Side-chain edits in an antibody Fv against a DUF6894 protein

The surface covered by the binder spans strands, helices and loops of a DUF6894 domain-containing protein from Hyphomicrobiales, and mixes hydrophobic side chains with charged, mostly acidic ones. All structures and binding effects here are computed, not measured, and may be mistaken.

Target sequence, possibly a single domain: MPRYFFHARVDGDLIPDREGFELRDADQAWRAATAVAVDLVEGESAGVALSIVIVVDDGAGNIVLEMPVSEAIASLDCPPRSN

Starting Fv: VH: EVQLVESGGGLVQPGGSLRLSCAASGFTDDLPAMHWVRQAPGKGLEWVASIYTVQDDTYYADSVKGRFTISADTSKNTAYLQMNSLRAEDTAVYYCARRDPEKLFPISSGFAYWGQGTLVTVSS VL: DIQMTQSPSSLSASVGDRVTITCRASQSILIFLAWYQQKPGKAPKLLIYSARRLQSGVPSRFSGSRSGTDFTLTISSLQPEDFATYYCQQYFSSLFTFGQGTKVEIK

Co-folded model of the target and the binder:
Amino acid sequence: MPRYFFHARVDGDLIPDREGFELRDADQAWRAATAVAVDLVEGESAGVALSIVIVVDDGAGNIVLEMPVSEAIASLDCPPRSN
Amino acid sequence: EVQLVESGGGLVQPGGSLRLSCAASGFTDDLPAMHWVRQAPGKGLEWVASIYTVQDDTYYADSVKGRFTISADTSKNTAYLQMNSLRAEDTAVYYCARRDPEKLFPISSGFAYWGQGTLVTVSS
Amino acid sequence: DIQMTQSPSSLSASVGDRVTITCRASQSILIFLAWYQQKPGKAPKLLIYSARRLQSGVPSRFSGSRSGTDFTLTISSLQPEDFATYYCQQYFSSLFTFGQGTKVEIK
Repeated sequence: MPRYFFHARVDGDLIPDREGFELRDADQAWRAATAVAVDLVEGESAGVALSIVIVVDDGAGNIVLEMPVSEAIASLDCPPRSN
Repeated sequence: EVQLVESGGGLVQPGGSLRLSCAASGFTDDLPAMHWVRQAPGKGLEWVASIYTVQDDTYYADSVKGRFTISADTSKNTAYLQMNSLRAEDTAVYYCARRDPEKLFPISSGFAYWGQGTLVTVSS
Repeated sequence: DIQMTQSPSSLSASVGDRVTITCRASQSILIFLAWYQQKPGKAPKLLIYSARRLQSGVPSRFSGSRSGTDFTLTISSLQPEDFATYYCQQYFSSLFTFGQGTKVEIK
């Protein structure tokens, strides 16, 4: 399985994931990043949570996705388009 | 059944050396990380060292930096802690530990698996 | 280094009591905090990860919460098997640190 690294960018500083996690594909990585963002909001003040970006890479230097926590929250209030 | 087993503890004189091993079995990955945590008699837990094998990163507590070296042989699913220039204050039970590799979220980095520990005694 | 200050250092309680243990981080660690239980002669056991997530197999009487840099482990109704020492641990930094521990004793 591919290995993805889930970093958190807080006020421009990167908090690296040094271990990574094996997931089937980038779609599963996107879903995992969404769940991380939800966890951060539930454990943080709204202002701080809104400044956090989940950055996912494939360990080869390729950015697979960047997910601002603010956008993840917005998609929960207006569910992601399924089609 | 997943298991971590430490070995290599024993009695050693100050200034001596000892090598600990942590054998991992039953995990489905190639040992992407391992951590050493120690506990002096009657004291709390102290993190000692970590290795991340995918990116070849190592980290050490200030109390052991320059004296201890963590390493891993992923082909044997084993991590090692080489302890040099040992001191009386290094006397402790040494545990190896790792996160649950089946957790979907990397931020779930709590140590879900622990060995039963190996005792290191540094005494004249 | 991130310091984790745990309180109280010990407490006495009766079966059925609500027990609260606190842990304060010296700086923001977001949700990157775990709670462990340790009984004499045994390895620590993970109870809580991500500040409030219950590890698989841990009874629902255990819960974790966060307010800023203050973290709380609560046992809603203490059971005989809960008499142990409890540790918090931050994993925000690659230089992990533990609290000093809280010993929960039978009254």

Binder residues are marked HC (heavy chain) or LC (light chain), and unmarked residues belong to the target. Numbering is sequential along each chain. Every candidate is built on and compared with the current lead, initially the starting Fv.

Candidate 1, HC Y52F with HC F105Y, ranks level with the start, and neither edit is kept. In CDR-H2, HC Phe52 lies against Arg18 and Glu19 as the tyrosine does, suggesting that the hydroxyl is dispensable. In CDR-H3, the ring at HC 105 leaves the helical Val36 for Asp17 in a loop.

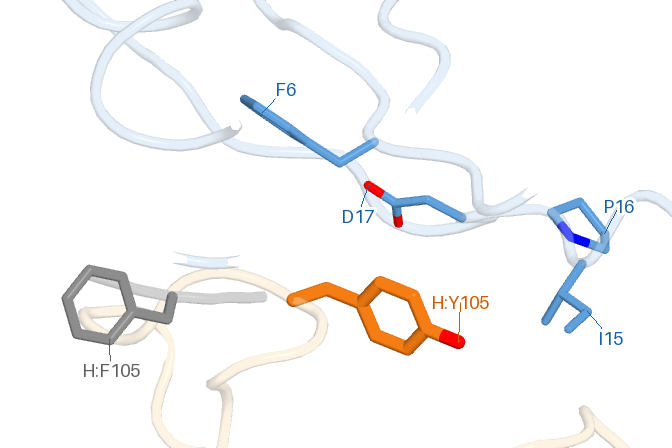
HC F105Y near target Phe6, Ile15 and Asp17, with the old binder laid onto the new pose; in close-ups, old side chains are gray, new ones orange and target residues blue. These views use one predicted model apiece and draw its polar contacts as dashes; the discussion ignores those that don't recur across predictions.

Candidate 2 combines HC Y52E, HC D57E and HC I107V and is strongly disfavored by the calculation. No reliable pose emerges. The original residues supply a ring against Arg18 and Glu19, a salt bridge to Arg18 and a hydrophobic contact with Val36, respectively. An acid beside Glu19 is a plausible liability, but the edits cannot be separated.

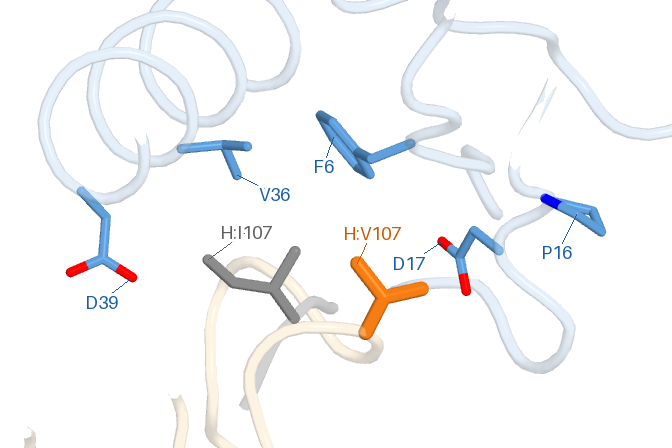
HC I107V with target Phe6, Asp17, Val36 and Asp39.

In candidate 3, HC F105L and LC L30D are predicted to be very harmful. HC Leu105 keeps Val36 and adds Phe6 and His7, but in CDR-L1, LC Asp30 gives up the leucine's contact with Ile52 and sits near the like charge of Asp11. The pose shifts, and HC Arg99 stops packing against Glu19. Repulsion at a formerly hydrophobic contact may contribute.

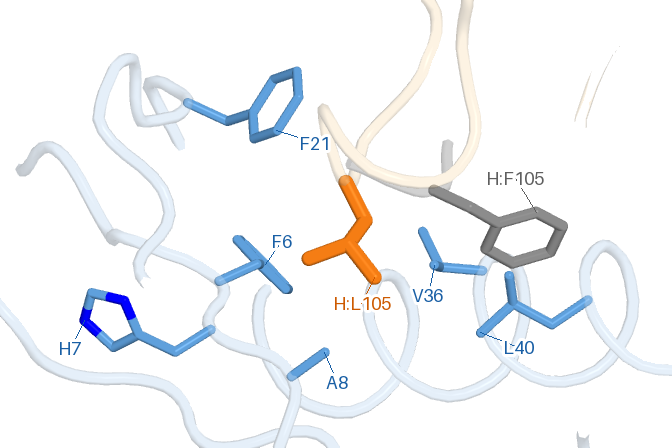
HC F105L among target Phe6, His7 and Val36, with the old binder overlaid on the new pose.

Candidate 4 carries HC P106A and LC R53H, a pair predicted to be harmless, though without gain. The alanine loses the proline's contact with Phe6. In CDR-L2, the histidine replaces a salt bridge to Asp39 with a hydrogen bond and packing, which may compensate. The current lead stands.

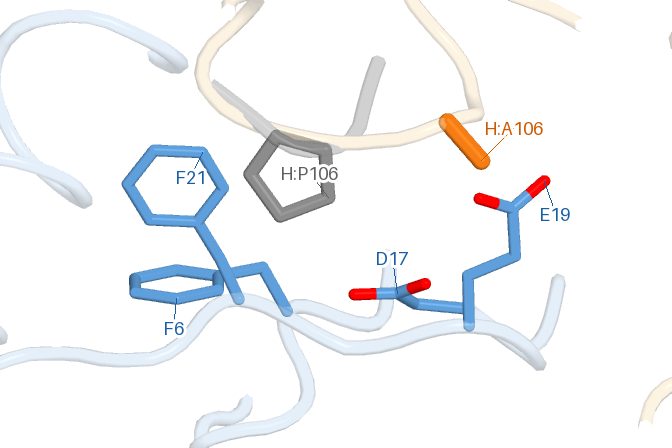
HC P106A beside target Phe6, Asp17, Glu19 and Phe21.

Candidate 5, HC Y52K with LC F92L, ranks far worse. The edits remove aromatic rings from Arg18 and Glu19 and, in CDR-L3, from Ile15, and the complex cannot be placed with confidence. Both candidates lacking a ring at HC 52 thus lose a dependable pose, although each has other edits.

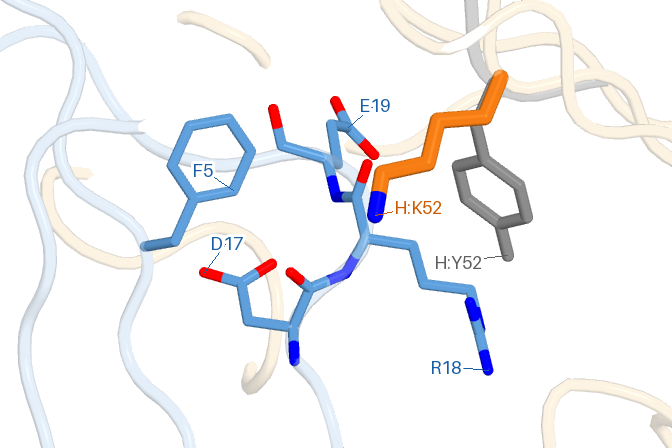
HC Y52K near target Arg18 and Glu19, with the variant laid onto the earlier design's pose.

With HC P101Y and HC F105Y, candidate 6 is inferior by the score. Whereas the proline only grazes Phe21, HC Tyr101 packs against it and hydrogen-bonds to Glu19. HC Tyr105 moves from Val36 to Ala35 and Asp39, hydrogen-bonding to the latter. However, Glu19 loses HC Pro32 and its salt bridge with HC Arg98, and Phe21 exchanges HC Leu104 for HC Pro106. The new contacts appear to displace useful ones.

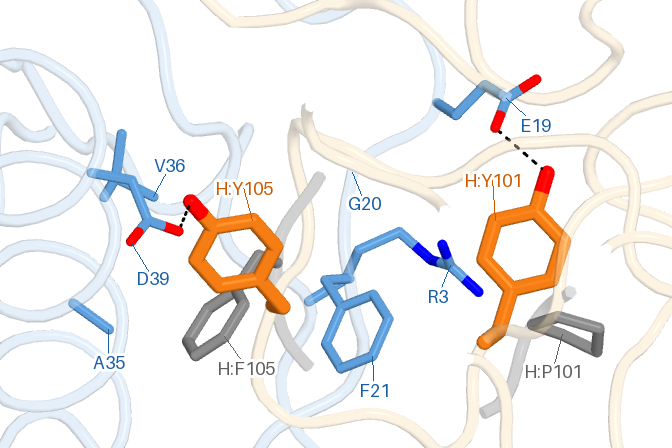
HC F105Y and HC P101Y with target Glu19, Phe21, Ala35 and Asp39.

Candidate 7 introduces HC P106R and HC S108N and is favored by the calculation. In place of the proline's contact with Phe6, HC Arg106 lies along Asp17 and Glu19, forming a salt bridge to Glu19 and a hydrogen bond to the Gly20 backbone. This acidic loop suits a cation, despite nearby Arg3, though HC Arg98 loses its own bridge to Glu19. HC Asn108 brushes Asp39 and Leu40, where serine has no stable contact. HC Lys103 also gains a bridge to Asp39, and HC Phe105 reaches Phe6 and Leu40. Both edits enter the current lead.

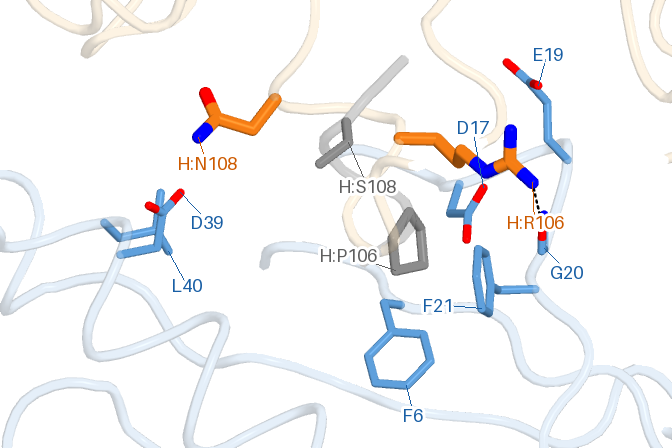
HC P106R and HC S108N with target Asp17, Glu19, Gly20, Asp39 and Leu40.

For candidate 8, LC I31R with LC R52E, the ranking is essentially unchanged. LC Arg31 packs against Leu40 and hydrogen-bonds to the Glu42 backbone, improving on the isoleucine's faint contacts. LC Glu52 forfeits the arginine's salt bridge to Glu44, and the HC Lys103 bridge to Asp39 also goes. Gains and losses may cancel, and neither edit is retained.

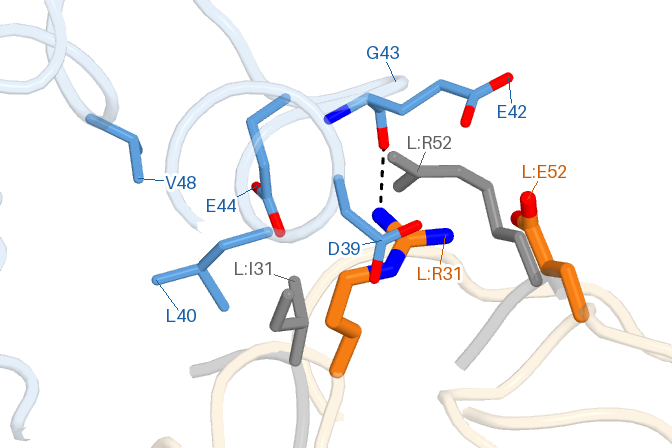
LC I31R and LC R52E near target Leu40, Glu42 and Glu44.

Candidate 9, with HC Y59L, LC L30F and LC R53K, is superior by the score. The larger LC Phe30 extends the leucine's contact with Val10 to Asp11 and Val48. LC Lys53 preserves the arginine's salt bridge and backbone hydrogen bond to Asp39 and adds a bridge to Glu42. These gains plausibly outweigh the loss of the HC Tyr59 hydrogen bond to Arg18, which leucine scarcely reaches, and of the HC Arg99 bridge to Glu19. All three edits are carried forward.

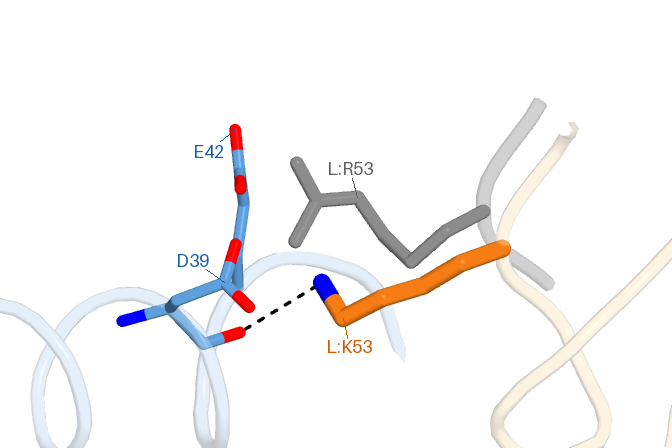
LC R53K with target Asp39 and Glu42.

Candidate 10 makes the edits HC L59Y, HC R106P and HC I107M and ranks worse than the current lead. The restored tyrosine recovers its hydrogen bond to Arg18. Proline, however, cannot reproduce the arginine's bonds to Glu19 and Gly20, although HC Arg99 takes over the salt bridge. HC Met107 touches only Ile15, whereas isoleucine also covers His7, Ala8 and Asp17. Either CDR-H3 edit could account for the decline.

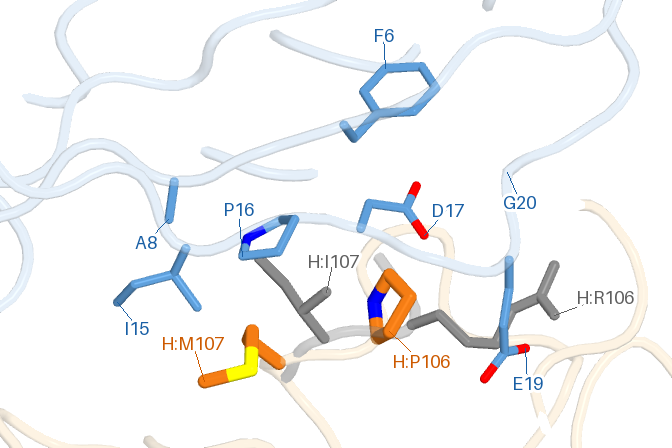
HC I107M and HC R106P with target Ala8, Ile15, Asp17 and Glu19.

In candidate 11, HC E102L and HC F105P are predicted to be helpful. HC 102 remains at the fringe of Phe21, but no longer brings a negative charge to an acidic surface. HC Pro105 keeps Val36 and trades the phenylalanine's Phe6 and Leu40 contacts for Asp39. Around it, HC Leu104 gains Val36, HC Arg106 gains Phe21, and HC Asn108 hydrogen-bonds to Asp39, while a few contacts elsewhere lapse. Proline may hold the loop in a shape that seats its neighbors better. This candidate becomes the current lead.

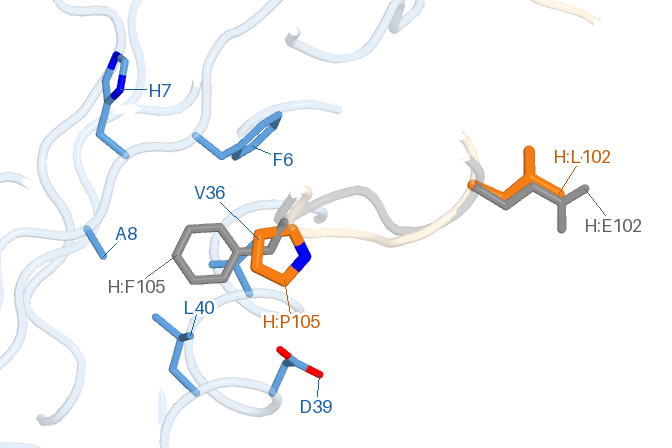
HC F105P and HC E102L with target Phe6, Val36, Asp39 and Leu40.

Candidate 12 combines HC R99K, HC R106D and LC R52H and is markedly inferior by the score. HC Asp106 replaces the bonds to Glu19 and Gly20 with a negative charge near Asp17 and Glu19, a likely source of repulsion. HC Lys99 loses an already marginal contact with Glu19. LC His52 hydrogen-bonds to Ser45 and the Glu42 backbone but lacks the arginine's bridge to Glu44. The candidate is dropped.

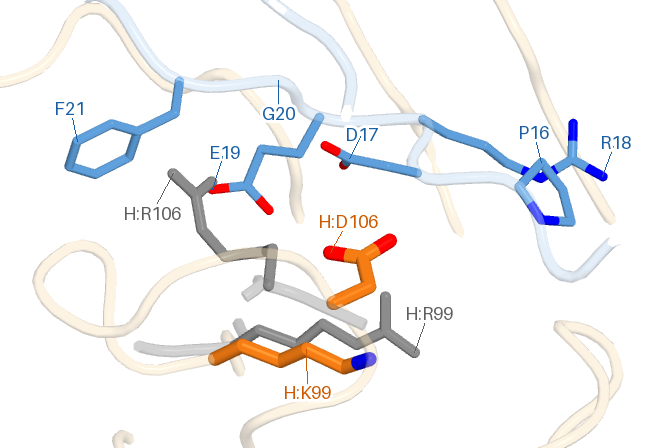
HC R106D and HC R99K near target Asp17, Glu19 and Gly20.

Candidate 13, carrying HC Q55G, HC I107P and LC F30E, is heavily disfavored by the calculation. Glycine loses the glutamine's contact with Phe5, and proline keeps Ala8 and Ile15 but not Asp17. LC Glu30 retains Val10, abandons Glu44, Val48 and Ile52, and approaches Asp11, echoing the charge conflict of candidate 3. HC Leu104 also leaves Phe6 and Val36, so the losses span both chains.

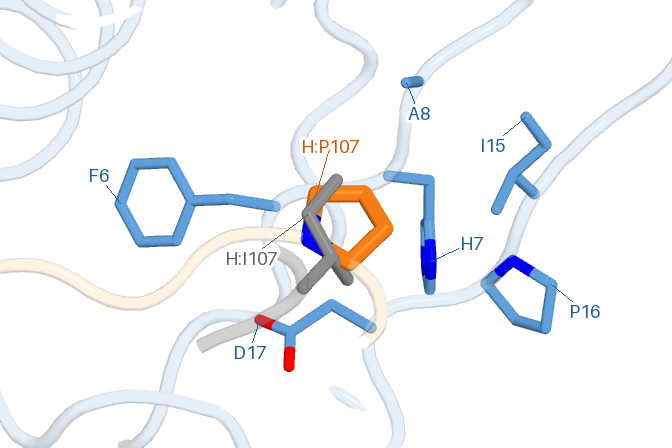
HC I107P with target Ala8, Ile15 and Asp17.

The edits in candidate 14, HC P101L and HC P105R, are predicted to be very harmful. HC Leu101 loses the proline's light touch on Phe21, and HC Arg105 leaves Val36 and only skims Asp39. HC Lys103 loses its bridge to Asp39, and HC Ile107 lifts off Ala8 and Ile15. Replacing two prolines may loosen CDR-H3, and the added cation finds no salt bridge in return.

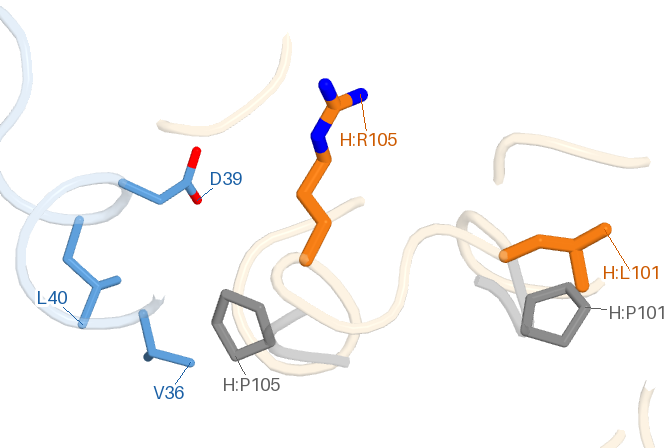
HC P105R and HC P101L near target Val36, Asp39 and Leu40.

Candidate 15, HC R106L with LC F92K, is on a par with the current lead and is not adopted. HC Leu106 gives up the arginine's bonds to Glu19 and Gly20 and settles against Phe6, His7, Ala8 and Val36, while HC Arg98 bridges to Glu19. LC Lys92 keeps the phenylalanine's contact with Ile15 but not Asp13. HC Pro105 loses Val36 and Asp39, and HC Lys103 loses its bridge. Hydrophobic packing at HC 106 apparently offers an alternative to charge pairing.

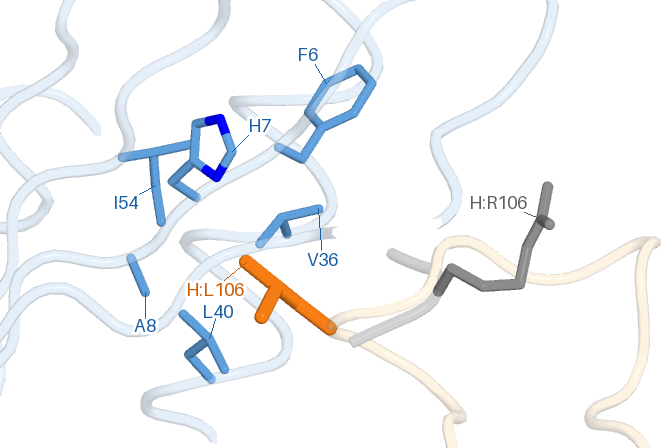
HC R106L among target Phe6, His7, Ala8 and Val36, with the old binder overlaid on the new pose.

Candidate 16 pairs HC D57R with LC I31L and ranks worse. HC Arg57 turns the salt bridge with Arg18 into an encounter between like charges. LC Leu31 meets Leu40 and Glu44 more loosely than isoleucine does, and Glu44 also loses LC Phe30 and its bridge with the framework residue LC Arg66. Both changes could contribute.

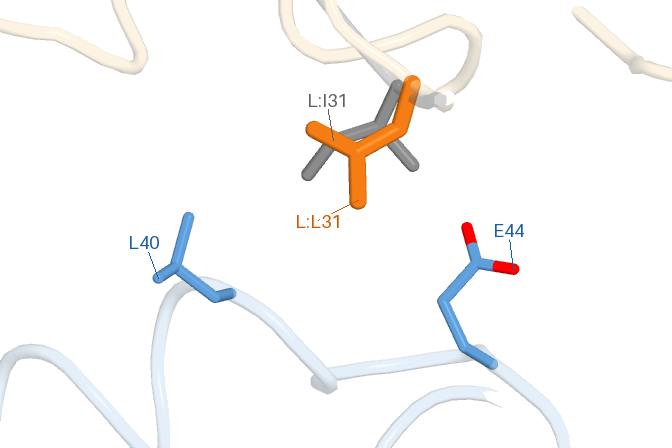
LC I31L beside target Leu40 and Glu44.

The best design overall is candidate 11, which ranks far better than the start and has a confidently predicted interface. It carries HC Y59L, HC E102L, HC F105P, HC P106R, HC S108N, LC L30F and LC R53K.

Final Fv: VH: EVQLVESGGGLVQPGGSLRLSCAASGFTDDLPAMHWVRQAPGKGLEWVASIYTVQDDTLYADSVKGRFTISADTSKNTAYLQMNSLRAEDTAVYYCARRDPLKLPRINSGFAYWGQGTLVTVSS VL: DIQMTQSPSSLSASVGDRVTITCRASQSIFIFLAWYQQKPGKAPKLLIYSARKLQSGVPSRFSGSRSGTDFTLTISSLQPEDFATYYCQQYFSSLFTFGQGTKVEIK

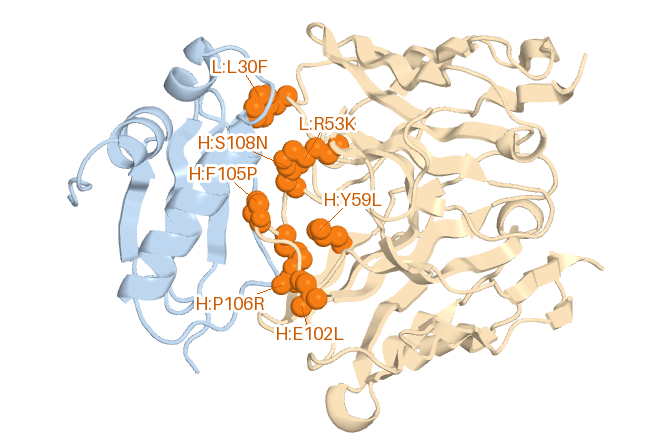
The whole final complex, with the target pale blue, the binder pale orange and side chains that differ from the start as orange spheres.

Because edits always come in groups, preferences at single positions are inferences. The predictions favor hydrophobic coverage of the target's strands and helices: HC Leu104 on Phe6, Phe21, Ala32 and Val36, HC Pro105 on Val36, HC Ile107 on Ala8 and Ile15, LC Phe30 on Val10, Val48 and Ile52, and LC Ile31 and LC Phe32 on Leu40. HC 106 accommodates either an arginine paired with Glu19 or a leucine packed near Phe6.

They also favor locally matched charge. Asp39, Glu42 and Glu44 are met by HC Lys103, LC Arg52, LC Lys53 and LC Arg66, with a hydrogen bond from HC Asn108, although individual bridges can be traded. Arg18 instead calls for an acid at HC 57 and an aromatic ring at HC 52. The calculations argue against acids at LC 30 or HC 106, charged residues at HC 52, arginine at HC 57, and replacing the CDR-H3 prolines at HC 101 and HC 105 together.